The target is the Tetracyclin repressor-like C-terminal domain-containing protein from Nitrospirota.

Target sequence: MLEFGLSDPLRRGCMMTNTVMELAPHEKDIALKVSGRLQMAEEGFFQLLTRAKQEGELAKNKDPRALARVLVTMMQGTIVMIKAGTPADAVRQTAEAALSILE

Starting nanobody (VHH), numbered sequentially along the chain: QVQLQESGGGLVQAGGSLRLSCAKSGRSLLSLKMGWFRQAPGKEREFVAAIETFTDSTNYADSVKGRFTILRDKGMNTAYLQMNSLEPEDTAVYYCAAGPSFRPGSDVKIFWGQGTQVTVSS

In silico complex, binder last:
């Protein structure tokens, strides 16, 4: 059971990064499948954030579509930084800063 | 809707310890933080401690640093406040809170518990 509404889209984003970095530039079929999965993650964030805004959990001046795109981008970037050997505490600080855009 | 249930309050002598618990139930979309606030008689409600549910990053009011520790149970939606070296000035109603942000001036919804009384006698 997921404890938070964000955890499932975050897990999906983590699993896609290694494939994008290694294969997508070299294979048209793989690139199309990866792009589709990234768009599915964005849509998941968007639906969650739209409902959160309607229920008062996201500030009224926030744009759910823009935030969803930023979250997908930050998740992919964070995974790249992990694979580059970024220390665990720096990764945690980055994730906290990225999630702060929802505050 | 999110519901918060505090427990663990009571009377304790100065220098003593208490552990408060807050169980969160119900559905929340962006409850990224859980935390504790307190309100002494005749005073405004003030921030005590918070924990980020994704990162476990913690933040404390200066008046409680080194004495209070916020914790949470990853397998359950429960936050704890371990309060050590209690002083009479810590006497207050302690409220559990959950939400996306505890920053002043934010227009986001914060969910509140009903509060639990902590009384520290000299």
């Amino acid at each position: 059971m997921l404890e938070f509404g964000l955890s499932d889209p975050l897990r999906r984003g983590c699993m896609m990064t290694n494939t994008v970095m290694e294969l997508a530039p070299h294979e048209k079929d793989i690139a199309l499948k990866v792009s589709g999965r990234l768009q599915m993650a964005e849509e998941g964030f968007f639906q969650l954030l739209t409902r959160a805004k309607q229920e008062g959990e996201l500030a009224k001046n926030k744009d759910p579509r823009a935030l969803a795109r930023v979250l997908v981008t930050m998740m992919q970037g964070t995974i790249v930084m992990i694979k580059a050997g970024t220390p665990a505490d720096a990764v945690r600080q980055t994730a906290e800063a990225a999630l702060s855009i929802l505050e | 809707q999110v519901q918060l249930q505090e427990s663990g309050g009571g009377l304790v002598q100065a220098g003593g310890s208490l552990r408060l618990s807050c169980a969160k139930s119900g559905r929340s979309l962006l409850s990224l933080k859980m935390g504790w606030f307190r309100q002494a008689p005749g005073k405004e409600r003030e921030f005590v401690a918070a924990i980020e549910t994704f990162t476990d990053s913690t933040n404390y009011a200066d008046s409680v640093k080194g004495r209070f520790t916020i914790l949470r149970d990853k397998g359950m939606n429960t936050a704890y406040l371990q309060m050590n070296s209690l002083e009479p000035e810590d006497t207050a109603v302690y409220y559990c809170a959950a939400g996306p942000s505890f920053r002043p001036g934010s227009d986001v919804k914060i969910f509140w518990g009903q509060g639990t009384q902590v009384t520290v006698s000299s």

Nothing here is measured in a lab: both the structures and the outcomes are computed predictions.

## Step 1: Positions 28, 100 and 108

Ser28Phe, Pro100Arg and Val108Ala: predicted binding deteriorates versus the starting design. Originally, the binder's Ser28 in CDR1 grazes target Glu57. In CDR3, Pro100 rests on that same glutamate and Val108 lies across target Glu57, Leu58 and Ala59. The variant cannot be placed reliably, so there are no new contacts to explain the loss. The starting design remains the parent sequence, the best so far and the base for the next step.

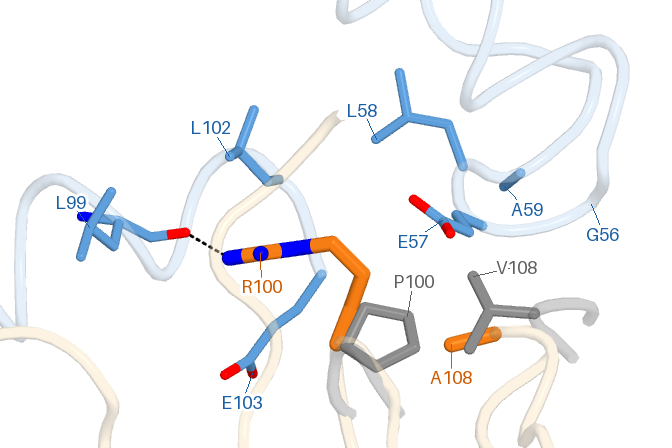
Pro100Arg and Val108Ala near target Glu57, Leu58 and Ala59, with old side chains gray, new ones orange and target residues blue. Here and below, any dashes link polar atoms that lie close in one sampled model; the text follows the consensus of the predictions, so the two can differ.

## Step 2: Positions 28, 29 and 31

After Ser28Lys, Leu29Asp and Ser31Asn, modelled binding weakens. The old serines only brush target Glu57, but binder Leu29 sits against target Leu48, Arg51 and Ala52, with a backbone hydrogen bond to Glu57. A charged aspartate probably suits that largely nonpolar patch poorly, though the variant has no dependable pose to confirm it. The parent sequence stays.

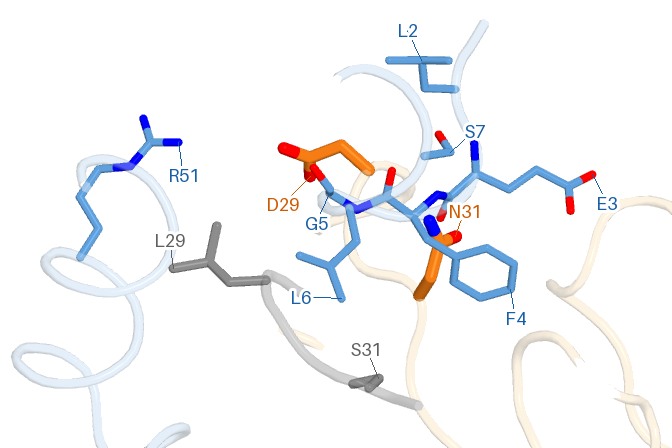
Leu29Asp and Ser31Asn laid onto the earlier pose, with target Leu2 through Ser7 and Arg51.

## Step 3: Positions 52, 107 and 108

For predicted binding, the combination of Glu52Asn, Asp107Gly and Val108Gly is about neutral. Asn52 removes a binder negative charge from beside target Glu103, but only skims target Glu96. The glycines give up most of the packing that Asp107 and Val108 provide around target Ala59. Relief of repulsion may offset the lost packing, or neither may matter much. Nothing is carried forward.

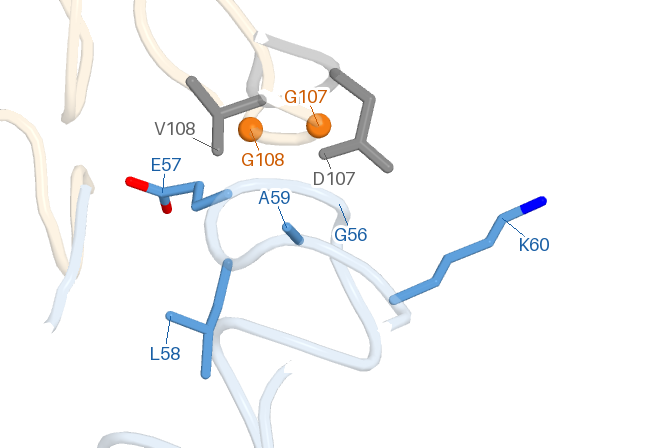
Val108Gly and Asp107Gly beside the target stretch from Gly56 to Lys60.

## Step 4: Position 52

With Glu52Arg, the binder is predicted to bind more tightly. This CDR2 position goes from placing a like charge near target Glu103 to forming a salt bridge with it, and the arginine also packs against target Glu96. A long, positive side chain appears well matched to this acidic surface. The variant becomes the parent sequence.

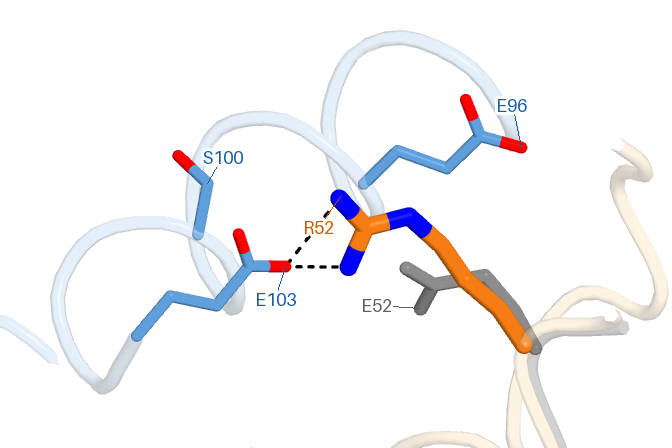
Glu52Arg with target Glu96, Ser100 and Glu103.

## Step 5: Positions 31, 54, 99 and 100

Ser31Gly, Phe54Val, Gly99Ala and Pro100Leu are expected to make the binder far more potent at binding than the parent sequence. Binder Leu100 meets the hydrophobic target Leu58, whereas proline lay on target Glu57. Val54 keeps only a trace of phenylalanine's contact with target Leu99, which Gly31 now also grazes. Binder position 99 has no steady contact either way.

The pose shifts. Binder Arg27 gains salt bridges to target Glu55 and Glu57, and Arg52 adds one to target Glu96, while Leu29 leaves target Leu48, Arg51 and Glu55. The gain may come from this reseating as a whole, and no single substitution can be credited. All four are kept.

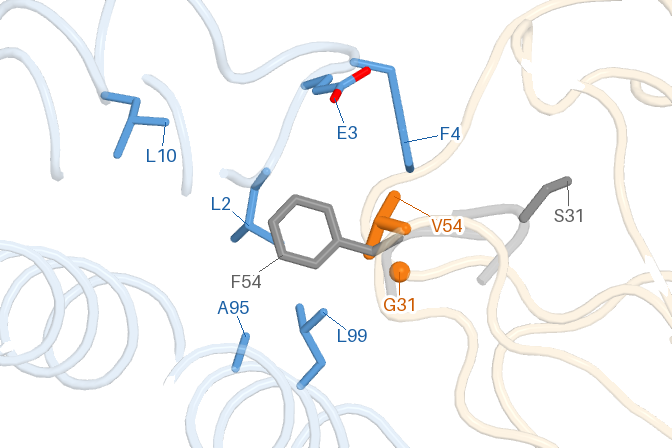
Phe54Val and Ser31Gly with target residues including Ala95 and Leu99.

## Step 6: Position 109

Lys109Ile: computed binding deteriorates sharply versus the parent sequence. Binder Lys109, in CDR3, forms a backbone-to-backbone hydrogen bond with target Gly56, and the variant has no trustworthy pose. Isoleucine has the same backbone groups, so the contact alone does not explain this. Its branching might distort the loop, or the lost charge might matter. Lysine stays.

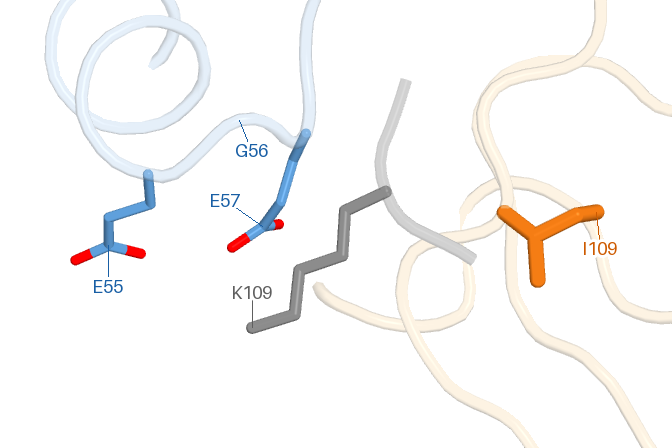
Lys109Ile laid onto the earlier pose, beside target Glu55, Gly56 and Glu57.

## Step 7: Position 52

Predicted binding after Arg52Leu falls steeply. The binder's arginine forms salt bridges with target Glu96 and Glu103 and packs against Glu96 and Leu99. Leucine keeps only the Glu96 packing. The pose moves, and binder Arg27 loses its salt bridges too. Hydrophobic bulk seems unable to replace arginine's charge and reach, and the substitution is dropped.

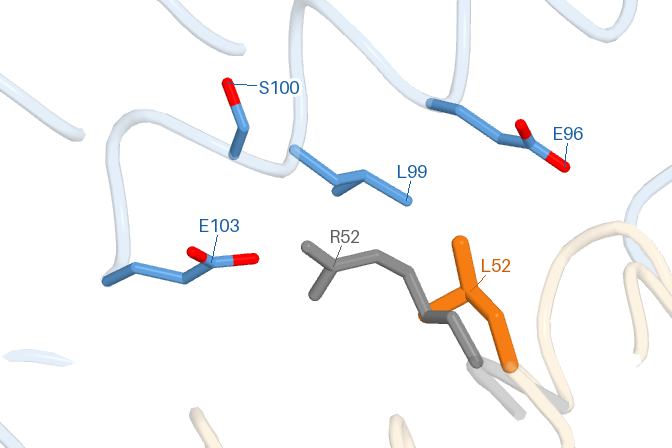
Arg52Leu with target Glu96, Leu99, Ser100 and Glu103.

## Step 8: Positions 53, 103 and 111

Together, Thr53Leu, Arg103Lys and Phe111Tyr are beneficial for modelled binding. In CDR3, Tyr111 retains the ring's packing on target Glu57 and adds a hydrogen bond, presumably through its hydroxyl. Binder Lys103 still touches target Glu103 but lacks arginine's salt bridge, and position 53 in CDR2 makes no steady contact before or after.

Elsewhere, binder Leu30 gains target Leu49 and binder Leu100 gains target Glu57, while the Arg27 bridge to target Glu55 and the Asp107 contact with target Ala59 disappear. The new hydrogen bond is a plausible contributor, though it is not isolated here. All three substitutions enter the parent sequence.

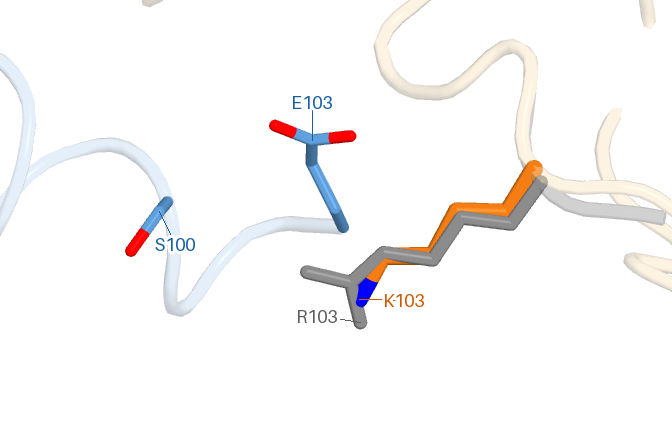
Arg103Lys beside target Ser100 and Glu103.

## Step 9: Position 52

With Arg52Asn, the binder is predicted to bind much more loosely. The short, neutral asparagine hardly reaches target Glu96, and the salt bridges to target Glu96 and Glu103 vanish. The binder shifts, taking its Arg27 off target Glu57 and returning its Leu29 to target Arg51. Polarity alone appears insufficient here, so Arg52 stays.

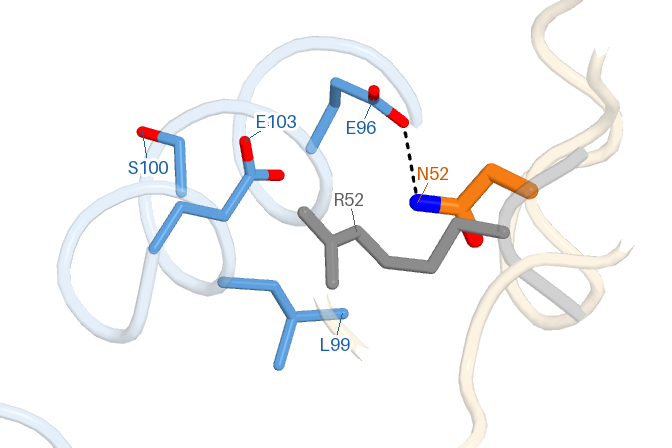
Arg52Asn with target Glu96, Leu99, Ser100 and Glu103.

## Step 10: Positions 31, 52, 103 and 111

Gly31Ala, Arg52Leu, Lys103Arg and Tyr111Phe are expected to leave the binder less potent at binding. Ala31 gains a backbone hydrogen bond to target Glu57, and Arg103 restores its salt bridge to target Glu103. Against that, binder position 52 loses its salt bridges, position 111 loses its hydrogen bond, and the pose changes. The drop is milder than for Arg52Leu alone, perhaps through compensation, although the parent sequences differ. None is kept.

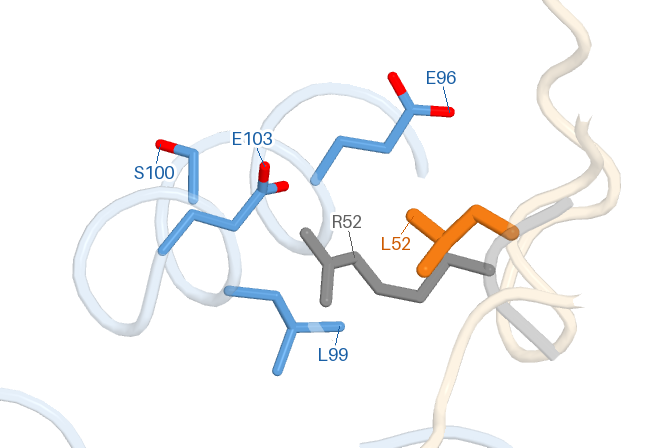
Arg52Leu in this combination, near target Glu96, Leu99 and Glu103.

## Step 11: Position 30

Leu30Ile: predicted binding holds about steady versus the parent sequence. This CDR1 leucine nestles against target Phe45 and Leu49. Isoleucine keeps those partners and adds target Leu48 and Leu102. The hydrophobic patch seems to accept either shape, and broader contact brings no evident benefit. Leucine is retained.

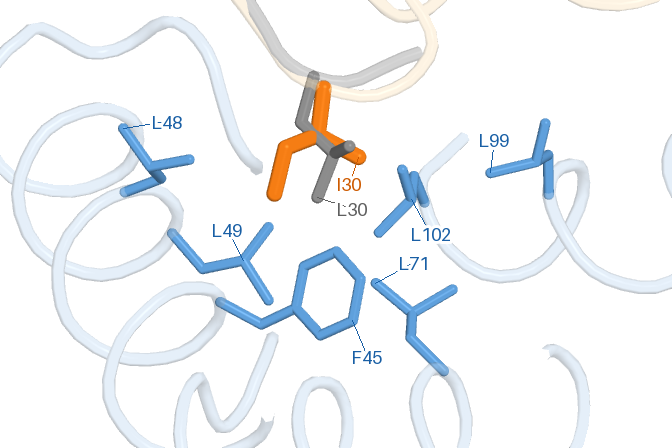
Leu30Ile among target Phe45, Leu48, Leu49 and Leu102.

## Step 12: Positions 27, 30 and 55

After Arg27Ser, Leu30Arg and Thr55Arg, computed binding deteriorates greatly. Ser27 loses arginine's salt bridge to target Glu57 and its packing on target Arg51. Arg30 has no steady contact, consistent with a charge being unwelcome beside target Phe45 and Leu49. In CDR2, Thr55 fits against target Ala95 and Glu96 and hydrogen-bonds to the latter, which Arg55 merely grazes. The pose shifts, and any of these losses could be responsible. The parent sequence is unchanged.

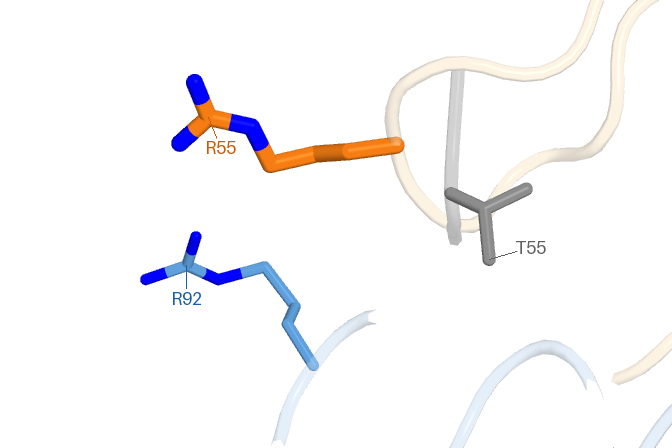
Thr55Arg near target Arg92, with the old binder laid onto the new pose.

## Step 13: Positions 108, 109 and 111

The set Val108Trp, Lys109Glu and Tyr111Ser is strongly detrimental to predicted binding. Bulky Trp108 keeps target Ala59 but trades target Glu57 and Leu58 for Glu103. Glu109 loses the backbone hydrogen bond to target Gly56, and Ser111 no longer engages target Glu57. CDR3 appears to lose its fit to this target loop, possibly made worse by a negative charge near acidic residues. The set is discarded.

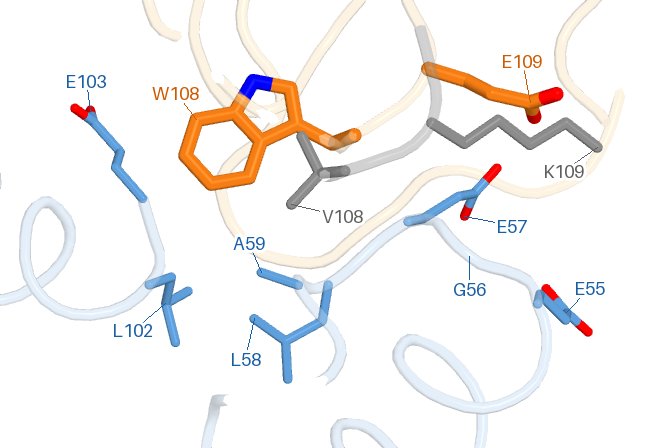
Val108Trp and Lys109Glu with target Glu55 through Ala59, Leu102 and Glu103.

## Step 14: Positions 33, 52 and 100

With Lys33Tyr, Arg52Gln and Leu100Met, the binder is modelled as binding far more loosely. In CDR1, Tyr33 replaces lysine's salt bridge to target Glu103 with a hydrogen bond and packing. Gln52 loses arginine's bridges and only brushes target Leu99, while Met100 contacts target Leu102 instead of Glu57 and Leu58. Removing positive charges around target Glu103 is a likely cause, though the methionine's share cannot be separated. None is carried forward.

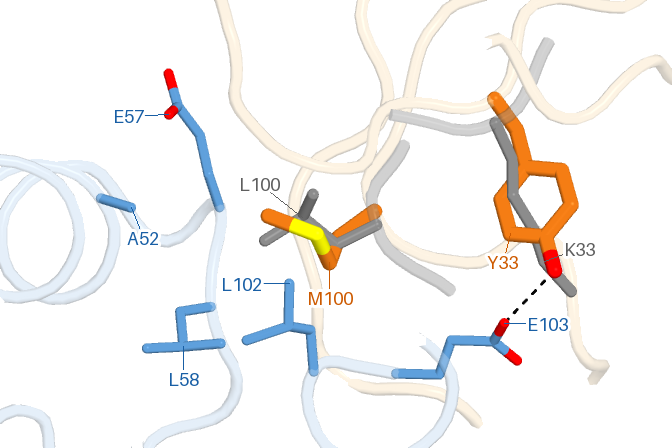
Leu100Met and Lys33Tyr with target Glu57, Leu58, Leu102 and Glu103.

## Step 15: Position 111

Tyr111Gly is predicted to make this a weaker binder than the parent sequence. Removing the side chain erases its packing and hydrogen bond with target Glu57. Binder Arg27 also loses its hold on target Glu57 and Arg51, which suggests that the tyrosine helps organize neighboring contacts. Tyr111 stays.

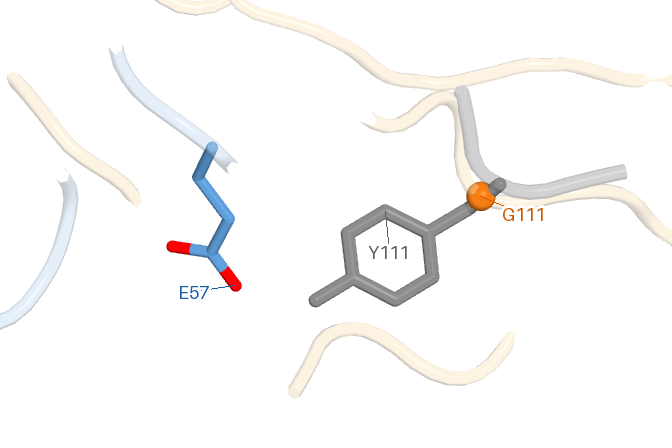
Tyr111Gly beside target Glu57.

## Step 16: Positions 31, 52, 103 and 111

Gly31Ser, Arg52Asn, Lys103Arg and Tyr111Phe: modelled binding deteriorates severely. In a shifted pose, Ser31 hydrogen-bonds to target Glu57, while Phe111 only packs there. Neither Asn52 nor Arg103 holds a steady target contact. Unlike in step 10, binder Arg103 supplies no salt bridge to make up for Arg52, which may explain the larger loss. The parent sequence stands.

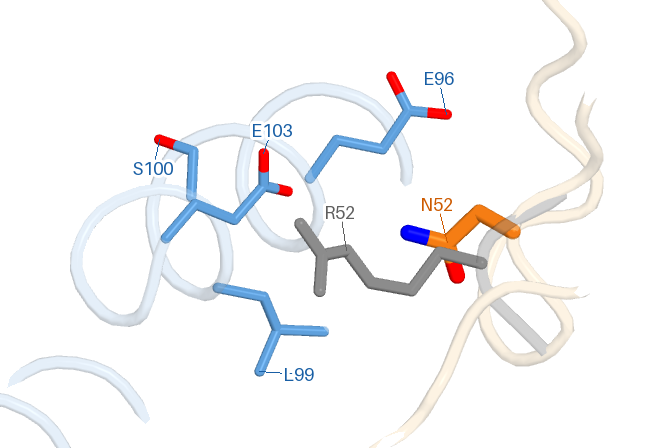
Arg52Asn in this combination, near target Glu96, Leu99 and Glu103.

## Step 17: Position 55

Predicted binding after Thr55Tyr is much poorer. The binder's tyrosine spreads over target Arg92, Gln93 and Glu96, but lacks threonine's hydrogen bond to Glu96 and its contact with target Ala95. The binder moves, and its Arg27 loses the salt bridge to target Glu57. As with arginine in step 12, a large side chain may keep CDR2 from seating properly on this helix. Threonine is retained.

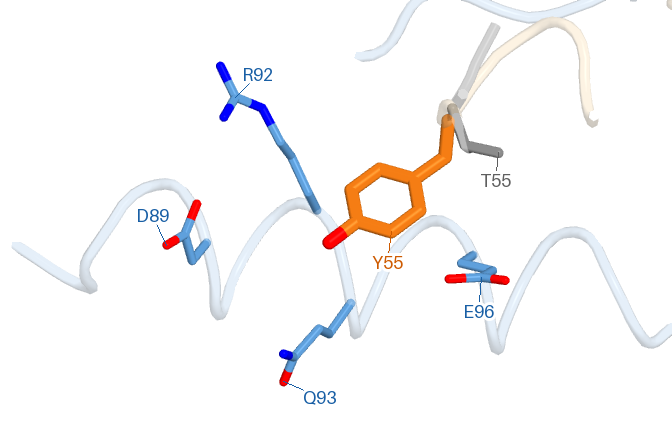
Thr55Tyr with target Asp89, Arg92, Gln93 and Glu96, the old binder laid onto the new pose.

## Step 18: Positions 30, 31 and 52

Combined, Leu30Ile, Gly31Arg and Arg52Leu are highly detrimental to computed binding. The pose changes, and Ile30 lies on target Leu48 and Ala52 instead of Phe45 and Leu49. Arg31 finds no steady partner, whereas glycine lightly touched target Leu99 and Leu102. Leu52 again keeps only packing on target Glu96. Since Leu30Ile alone is neutral and Arg52Leu alone is very costly, the latter is the leading suspect, though Arg31 may contribute. The variant is not kept.

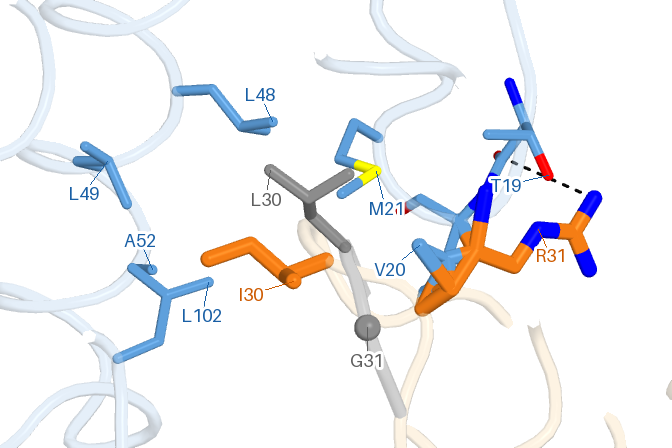
Leu30Ile and Gly31Arg with target Leu48, Leu49, Ala52 and Leu102, the old binder laid onto the new pose.

## What the predictions favor

The best design overall is the one from step 8, with a confidently modelled interface and far better predicted binding than the start. It carries Ser31Gly, Glu52Arg, Thr53Leu, Phe54Val, Gly99Ala, Pro100Leu, Arg103Lys and Phe111Tyr.

Final sequence: QVQLQESGGGLVQAGGSLRLSCAKSGRSLLGLKMGWFRQAPGKEREFVAAIRLVTDSTNYADSVKGRFTILRDKGMNTAYLQMNSLEPEDTAVYYCAAALSFKPGSDVKIYWGQGTQVTVSS

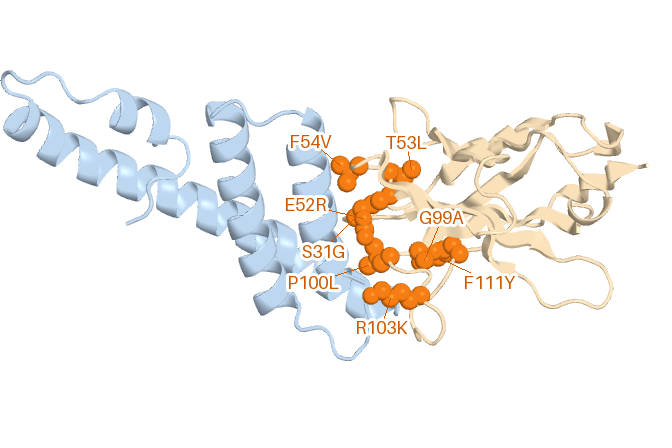
The final complex, with the target pale blue, the binder pale orange and side chains that differ from the start as orange spheres.

Most clearly, the predictions favor positive charge facing target Glu96 and Glu103. Arginine at binder position 52 bridges these glutamates, with Lys33 also pairing with target Glu103. Nearby, binder position 55 appears to need a small hydrogen-bonding residue such as threonine.

Along the target loop from Gly56 to Ala59, the favored binder has aliphatic Leu100 and Val108 for packing, Lys109 with its backbone hydrogen bond, and Tyr111 and Arg27 engaging target Glu57. At binder position 30, leucine or isoleucine suits target Phe45 and Leu49. The changes kept at binder positions 31, 53, 54, 99, 100 and 103 come only in groups, so their individual value is unknown.

The predictions argue against acidic or neutral replacements for the binder's Arg52, bulk at 55, isoleucine at 109 and removing the ring at 111. Less certainly, because the evidence comes from combinations, they also argue against charges at 29 and 30.